# Side-chain swaps in a minibinder against a cyanobacterial DUF2808 protein

The target, a DUF2808 domain-containing protein from Cyanophyceae, presents leucines, valines and aromatic rings scattered across loops and strands, with polar side chains and backbone groups between them. A helical binder has to cover this greasy, uneven surface without stranding polar groups that would otherwise bond to water.

Target sequence: MGIGLSAFALIPTSLGAVQLRDGKTYFVQLPMLLGAETTRNSVYVSGATYYFAISLPANMGEPLQKIEISQTEGFETIGFIGDRTVTYLQTEAGRSEVRSKTEITRKEGSDRPTISVSFDSPLPADSQGKLIIGLRPVHNPRYDGVYLFGVTASPQGDRPNSQFLGYGRLSFYSSFH

Starting binder, 73 residues: QDLERMSKEEIEQYFLNEFRRLLQENGFSPEEVRQLNALYNAAMEEGSKDRDELLRRMEALMKYFEAFARLRQ

Here is the predicted structure of the unmutated complex.
């Protein structure tokens, strides 16, 4: 940690970057999307749960307030049952339920919903662990193939900078033999 | 992996991983992270419609970030 950092840290080749102050809240270390899994991968069946696993670093810098999950690819839009979302944090000490509220919304210009999972209490910035979000589809899609879900995390604050974490990938299969 | 053959979504994931690694390896202050993240988000937004534009912008940006990290040492 250098005493000269404030004097010369941003001697710039691009002045715009040095002078930005936007008042937004940012993660200092980013959560990591580990992937997505389904409990049932046959087309059209009901009763599946889609689990998204997110690794939380020990020094996020800000508490984690919200995860948003949006389908971005797939032949069919998958519908979800918002009030059956389950959320828990898994650590070396064990698993604990995380209290949350789920809202399903549609953004202007899109017919695909966004599932927003907001935590009743933001997860502390030092929550080192694996966050598990289980979404309940109404049923699996009718058409086999690959379905992609974009995942975004938001820190606590009035003006959070939402951070894209990557895509969760689910594959569904027709099996009729 | 060969960046020239990646889809736009694969490019997004690749540079997200590179940005995460940069933050992990360099111990940037919260204000430095705010500045880096603002540039990262702008480049992702400006390249969001075109794979080749996204690749070009993100490659240039990561070179800039690497230079910035070296100068702060």
């Amino acid at each position: 940690m250098g005493i000269g950092l404030s004097a010369f840290a941003l001697i710039p080749t691009s002045l715009g970057a040095v002078q930005l102050r936007d008042g937004k809240t940012y993660f200092v270390q980013l959560p990591m999307l580990l992937g997505a899994e389904t409990t049932r991968n046959s087309v059209y069946v009901s009763g599946a749960t889609y689990y998204f696993a997110i690794s939380l670093p020990a020094n996020m810098g800000e508490p984690l307030q919200k995860i948003e999950i949006s389908q971005t690819e797939g032949f069919e839009t998958i519908g979800f049952i918002g009030d059956r979302t389950v959320t828990y944090l898994q650590t070396e000490a064990g698993r604990s339920e995380v209290r949350s509220k789920t809202e399903i919304t549609r953004k202007e210009g899109s017919d695909r919903p966004t599932i927003s999972v907001s935590f009743d209490s933001p997860l502390p910035a030092d929550s080192q662990g694996k966050l598990i979000i289980g979404l309940r589809p109404v049923h699996n899609p009718r058409y086999d193939g690959v379905y992609l879900f974009g995942v975004t995390a938001s820190p606590q604050g009035d003006r959070p900078n939402s951070q894209f974490l990557g895509y969760g990938r689910l594959s569904f299969y027709s099996s009729f033999h | 992996q060969d960046l020239e053959r990646m889809s736009k979504e694969e490019i997004e994931q690749y540079f997200l991983n590179e940005f995460r690694r940069l933050l992990q390896e360099n111990g940037f202050s919260p204000e430095e992270v705010r500045q880096l993240n603002a540039l990262y988000n702008a480049a992702m937004e400006e390249g969001s419609k075109d794979r080749d534009e996204l690749l070009r912008r993100m490659e240039a940006l990561m070179k800039y970030f690497e230079a910035f990290a070296r100068l702060r040492q």

All structures and binding changes here are computed by structure prediction, with nothing measured in the lab. Each round alters the baseline, the best design so far. Residues belong to the binder unless marked as the target's.

## Round 1: Q35→A + L36→M

In helix 2, Q35 grazes target L20, and L36 has no steady contact. Versus the starting design, the variant is predicted to be the stronger binder, and it becomes the baseline.

A35 and M36 make no new contacts, but the pose shifts: R20 gains a hydrogen bond to the target L30 backbone, R34 reaches target V28, and N37 loses its bond to target Q163. The benefit may be indirect, through how the helices sit.

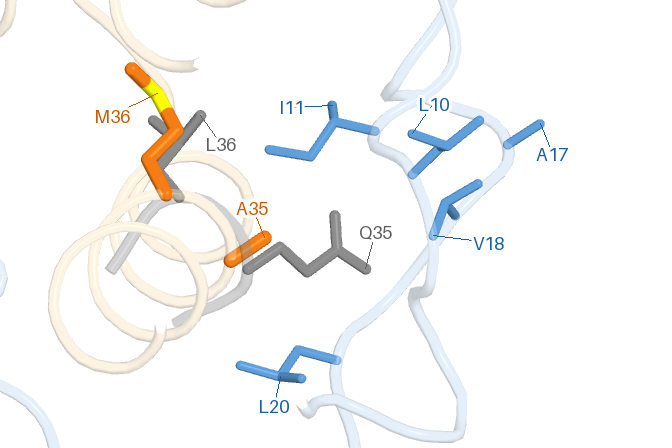
Q35→A + L36→M near target L10, V18 and L20, with old side chains gray, new ones orange and target residues blue. These views use one predicted model apiece and draw its polar contacts as dashes; the discussion ignores those that don't recur across predictions.

## Round 2: E9→R + R34→L

E9, in helix 1, packs on target Y167 near the like charge of target E73, while R34 rests on target Y26 and V28. Together, the swaps push predicted binding sharply downward, so the baseline stays.

No reliable pose emerges. An arginine near a glutamate looks attractive on paper, but any benefit is apparently outweighed, perhaps by the loss of R34's long side chain.

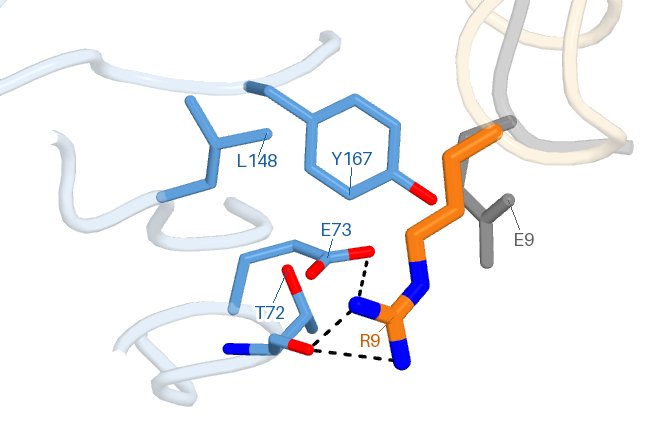
E9→R with target T72, E73, L148 and Y167.

## Round 3: R34→E + Y64→W

R34 lies against target Y26 and V28, and Y64, in helix 3, packs on target I11 and hydrogen-bonds to its backbone. The computed verdict is destabilizing for binding, and the pair is dropped.

E34 keeps target Y26 but loses V28 and sits near the negative target D22. W64 moves to target A7 and L10 as the pose shifts. Charge repulsion and the larger ring are both plausible costs.

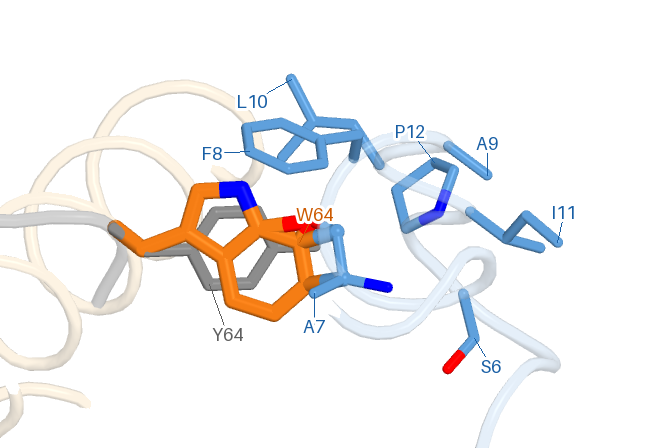
Y64→W with target A7, L10 and I11.

## Round 4: F19→Y + R34→Q + N37→F

F19, in helix 1, packs on target L30. R34 and N37 both touch target Y26, and N37 also bonds to the target F27 backbone. In this model, the swaps appear to leave the binder far worse at binding, and none is kept.

The complex cannot be placed with confidence. Adding a hydroxyl beside a leucine and removing a backbone hydrogen bond could each hurt, but the effects cannot be separated.

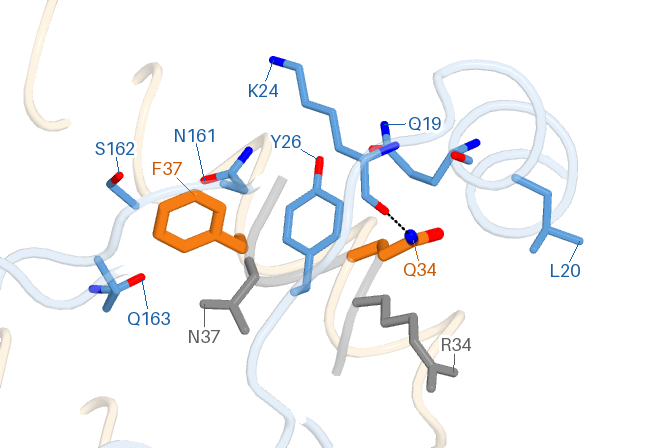
N37→F + R34→Q with target L20, Y26, N161 and Q163.

## Round 5: F19→H + R20→A

F19 covers target L30, while R20 packs on target M32 and bonds to the backbone of target L30 and P31. Modeled together, these swaps appear to impair binding severely and are discarded.

No dependable pose results. A polar ring and a lone methyl probably leave too little nonpolar surface for this patch.

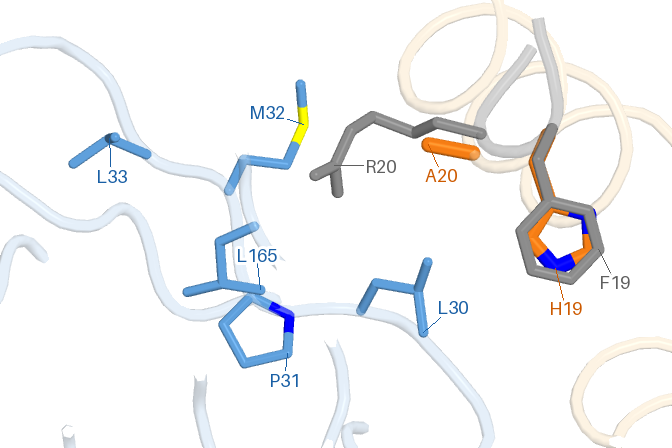
R20→A + F19→H with target L30, P31 and M32.

## Round 6: E9→M + N37→F

E9 sits by target E73 and Y167, and N37 contacts target Y26 and the F27 backbone. Versus the baseline, this variant is probably the weaker binder and is set aside.

M9 packs on target E73, L148 and Y167, and F37 on target Y26, L30 and Q163. However, N37's hydrogen bond is gone, as is the packing of E12 on target Y167 and F19 on target L30. The new bulk may displace more useful contacts.

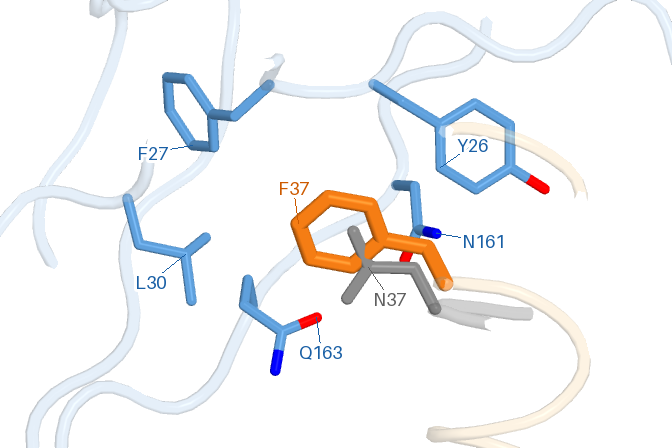
N37→F with target Y26, F27, L30 and Q163.

## Round 7: E31→D + L61→H + F68→M

E31, in helix 2, brushes target Q19 and L20. In helix 3, L61 brushes target I3 and F68 packs on target L15. The combination moves predicted binding downward and is not retained.

None of the new residues holds a steady contact, and R34 leaves target V28. Even light peripheral packing may help seat the binder.

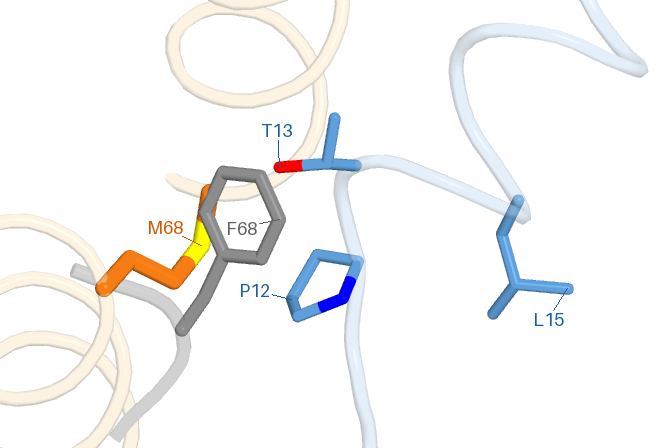
F68→M with target P12, T13 and L15.

## Round 8: P30→E + V33→E + N37→R

Along helix 2, P30 skims target V28, V33 packs on it, and N37 meets target Y26 and the F27 backbone. The prediction is strongly destabilizing for binding, so the baseline stands.

The pose is unresolved. Charges placed against this largely nonpolar loop would probably give up their water with little in return.

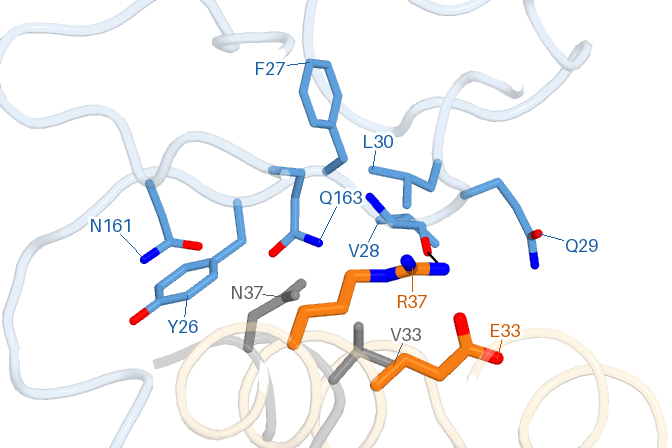
N37→R + V33→E with target Y26, F27 and V28.

## Round 9: E12→A

E12, in helix 1, both packs on target Y167 and hydrogen-bonds to it. In this model, alanine leaves the binder much worse at binding, and E12 stays.

No trustworthy pose remains. Alanine has neither the reach nor the polar tip of glutamate, and because this swap is made alone, it points to E12 as an anchor.

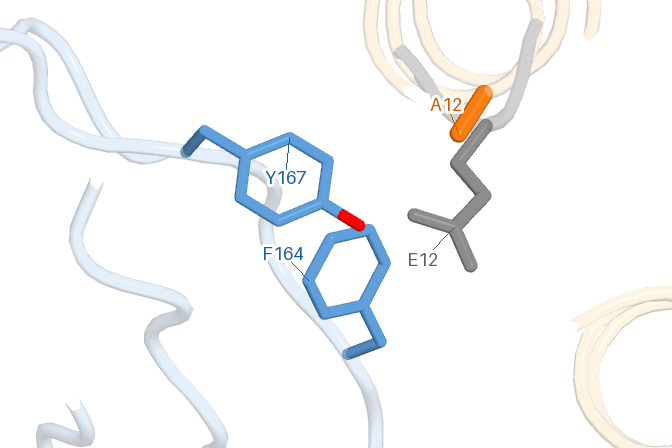
E12→A with target F164 and Y167.

## Round 10: R20→H + E46→S

R20 contacts target M32 and the L30 and P31 backbone, while E46, in helix 2, has no lasting contact. The modeled pair appears to impair binding and is left behind.

H20 packs on target L30 and M32 without the backbone bonds, and S46 stays clear of the target. A short polar ring may not pack well enough to repay the lost bonds.

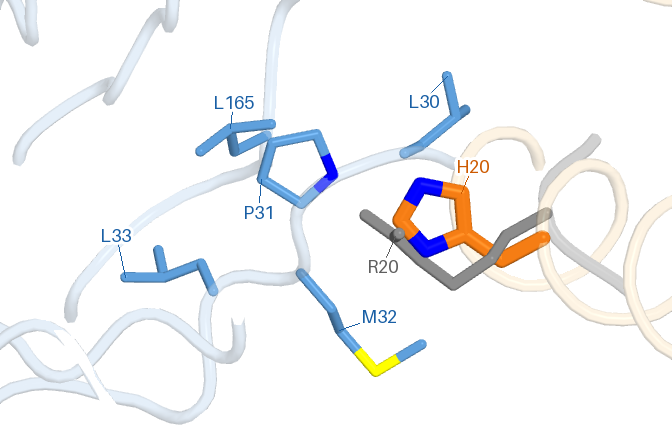
R20→H with target L30, P31 and M32.

## Round 11: R20→M + N41→S

R20 has the same partners as before, and N41, in helix 2, bonds to target N161 and the S162 backbone. Versus the baseline, the variant is expected to bind more strongly, and both swaps carry forward.

M20 packs on target L30 and M32, and S41 keeps the bond to target N161. P30 settles on target V28, and N37 bonds to target Q163 again. Arginine's backbone bonds thus seem dispensable, and a flexible nonpolar chain may suit the patch better than histidine, though S41 could share the credit.

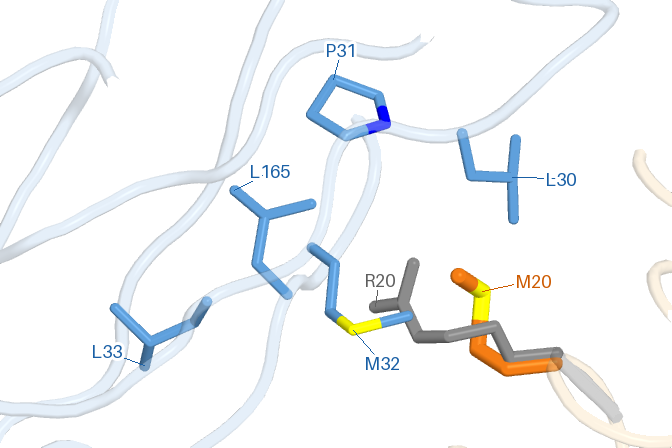
R20→M with target L30, M32 and L165.

## Round 12: Y64→F

Y64 packs on target I11 and L15 and bonds to the I11 backbone. Removing its hydroxyl sends predicted binding steeply downward, and the baseline is unchanged.

No credible pose is found. With the present neighbors, that hydrogen bond may be what positions helix 3.

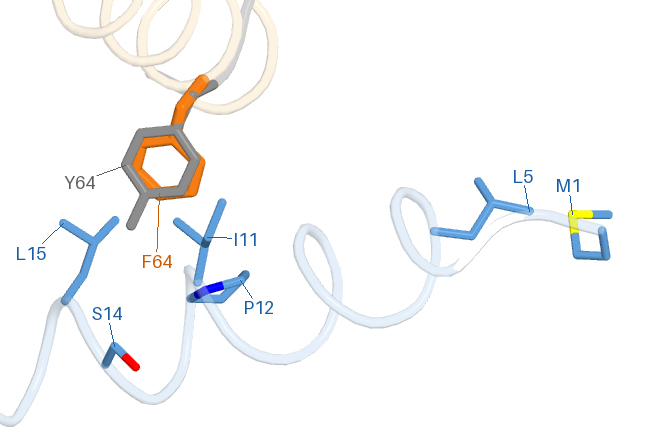
Y64→F with target L5, I11 and L15.

## Round 13: L39→N + L71→A

L39, in helix 2, lightly touches target L15, and L71, in helix 3, packs on target P12. The computed effect is heavily destabilizing for binding, and neither swap is adopted.

The placement becomes uncertain. Both swaps remove hydrophobic surface facing the target's N-terminal stretch, and they might also loosen the binder's own core.

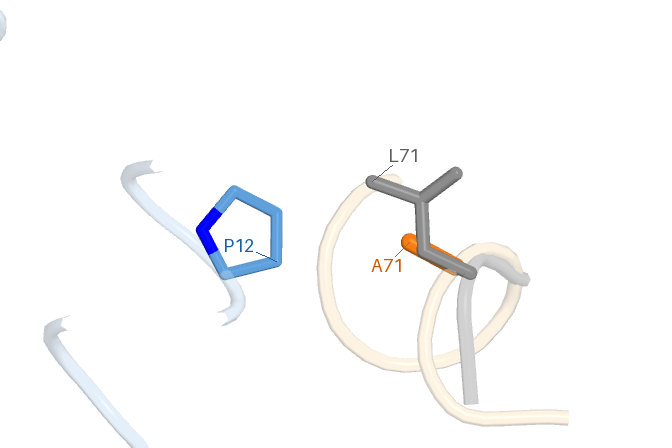
L71→A with target P12, the variant laid onto the earlier design's pose.

## Round 14: K63→A

K63, in helix 3, has no persistent target contact. In this model, the swap leaves the binder about as good at binding as before, and the baseline keeps K63.

A63 also makes no steady contact, which probably explains the indifference, although Y64 stops packing on target I11.

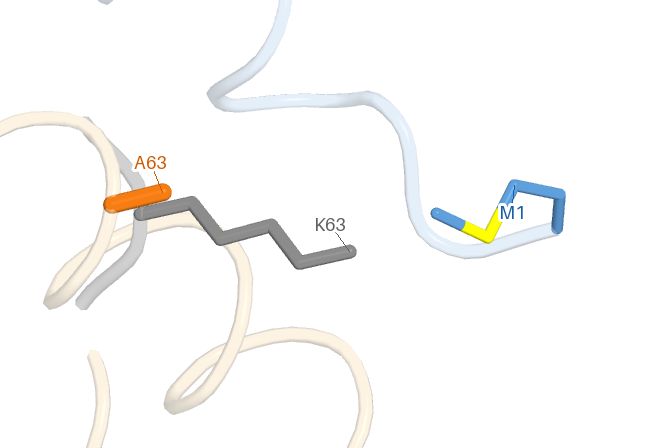
K63→A with target M1.

## Round 15: L39→S

L39 makes only glancing contact with target L15. Serine, modeled here alone, appears to impair binding and is not kept.

S39 loses the contact, the pose shifts, and A35 takes up target L15. Nonpolar bulk at 39 seems to matter more than its light contact suggests.

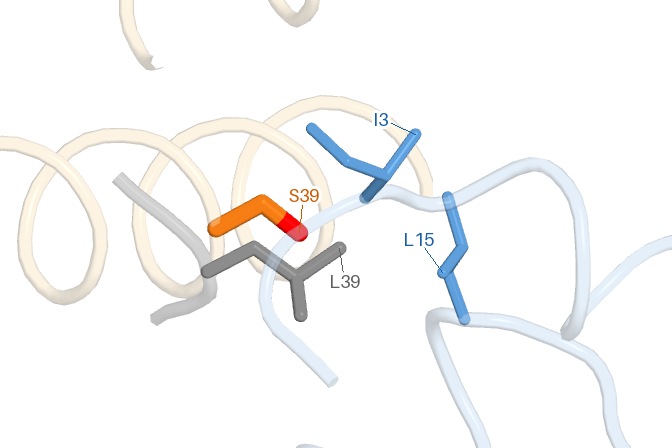
L39→S with target I3 and L15.

## Round 16: Y40→F

Y40, in helix 2, only just reaches target Q163. Versus the baseline, the variant is predicted to be the stronger binder and takes its place.

F40 touches target Q163 just as lightly, so its own contacts do not explain the gain. Elsewhere, A35 packs on target L15 and M44 on target F164, suggesting a small adjustment of helix 2.

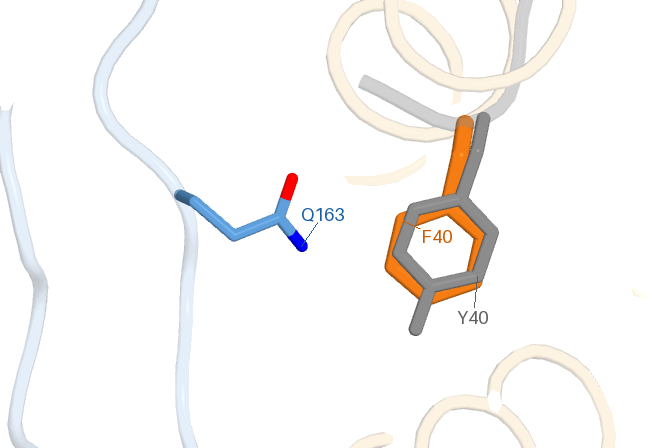
Y40→F with target Q163.

## Round 17: E9→P + L39→M + Y64→F

E9 packs on target Y167 and the like-charged E73, L39 now lacks a steady contact, and Y64 packs on target I11 and L15. These swaps push predicted binding upward and form the new baseline.

P9 keeps target Y167 without the repulsion, and proline is often tolerated near the start of a helix. M39 reaches target L5, F64 moves to target L10, and E32 gains target V18, while A35 and F68 release target L15. Y64→F, so costly in round 12, is accommodated here, perhaps because Y64 had already lost its hydrogen bond and the target's N-terminal stretch repacks. No single swap can be credited.

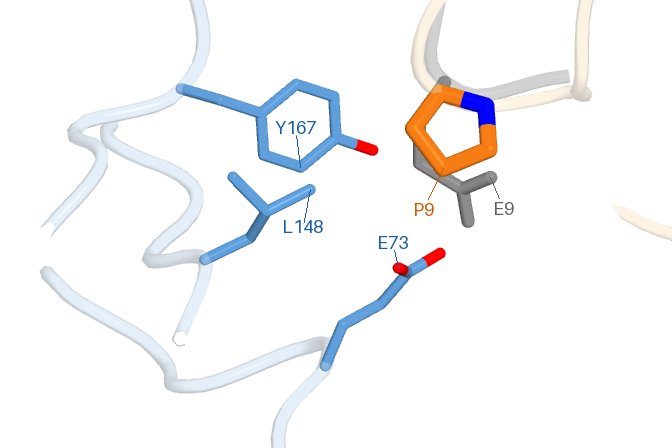
E9→P with target E73, L148 and Y167.

## Round 18: E12→Q + L16→F + F68→I

In helix 1, E12 bonds to target Y167 and packs on it and target F164, while L16 packs on target F164 and L165. F68 has no steady partner. The predicted verdict is strongly destabilizing for binding, and the baseline holds.

Q12 keeps the hydrogen bond but stops packing on target Y167, F16 keeps leucine's partners, and I68 reaches target I11 and L15. The pose shifts, separating M20 from target M32, E32 from target V18 and A38 from target L20. The larger ring at 16 or the lost charge at 12 may be responsible.

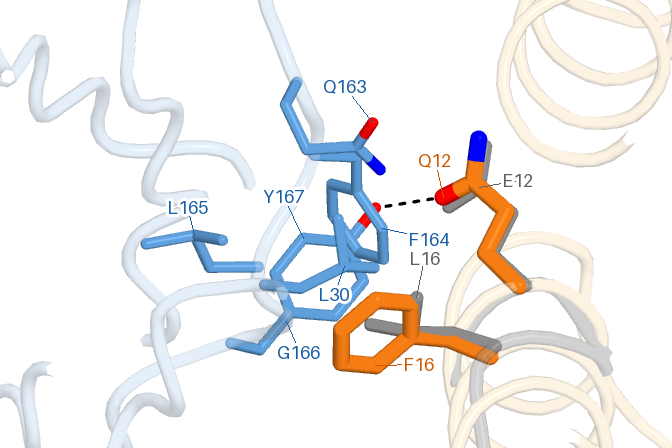
L16→F + E12→Q with target F164, L165 and Y167.

## The final design

The best design is the round 17 variant, carrying E9→P + R20→M + Q35→A + L36→M + L39→M + Y40→F + N41→S + Y64→F. Its modeled interface is confident, and it is predicted to bind far better than the start.

Final binder: QDLERMSKPEIEQYFLNEFMRLLQENGFSPEEVRAMNAMFSAAMEEGSKDRDELLRRMEALMKFFEAFARLRQ

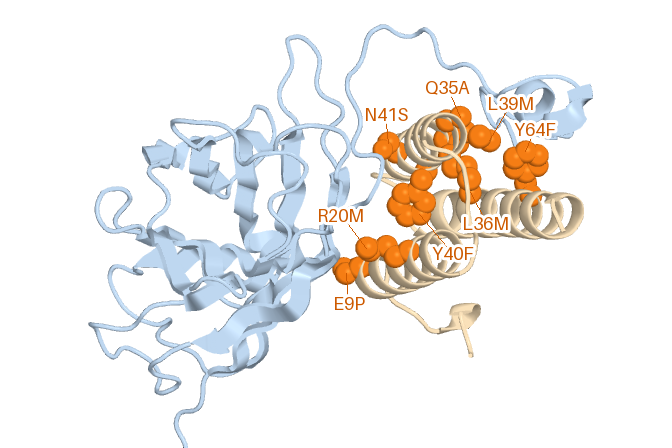
The final complex, target pale blue and binder pale orange, with side chains that differ from the start as orange spheres.

## What this target wants

On helix 1, the predictions favor E12 as the anchor on target Y167, supported by an uncharged P9 and by Q13 bonding to that tyrosine's backbone. Nonpolar L16, F19, M20 and L23 cover target F164, L165, L30 and M32.

On helix 2, they favor P30, V33, R34 and N37 against target Y26 and V28, a small polar S41 at target N161, a long nonpolar chain at 39 and phenylalanine at 40. Helix 3 holds the target's N-terminal stretch through R57, L61 and F64, with the preferred ring at 64 depending on its surroundings.

They disfavor shortening E12, putting polar residues at 39 and removing the Y64 hydroxyl while it bonds to the target. On evidence from combined swaps only, they also disfavor polar rings at 19 or 20, new charges facing target V28, replacing R34, and bulky residues at 16 or 37, even when those add contacts.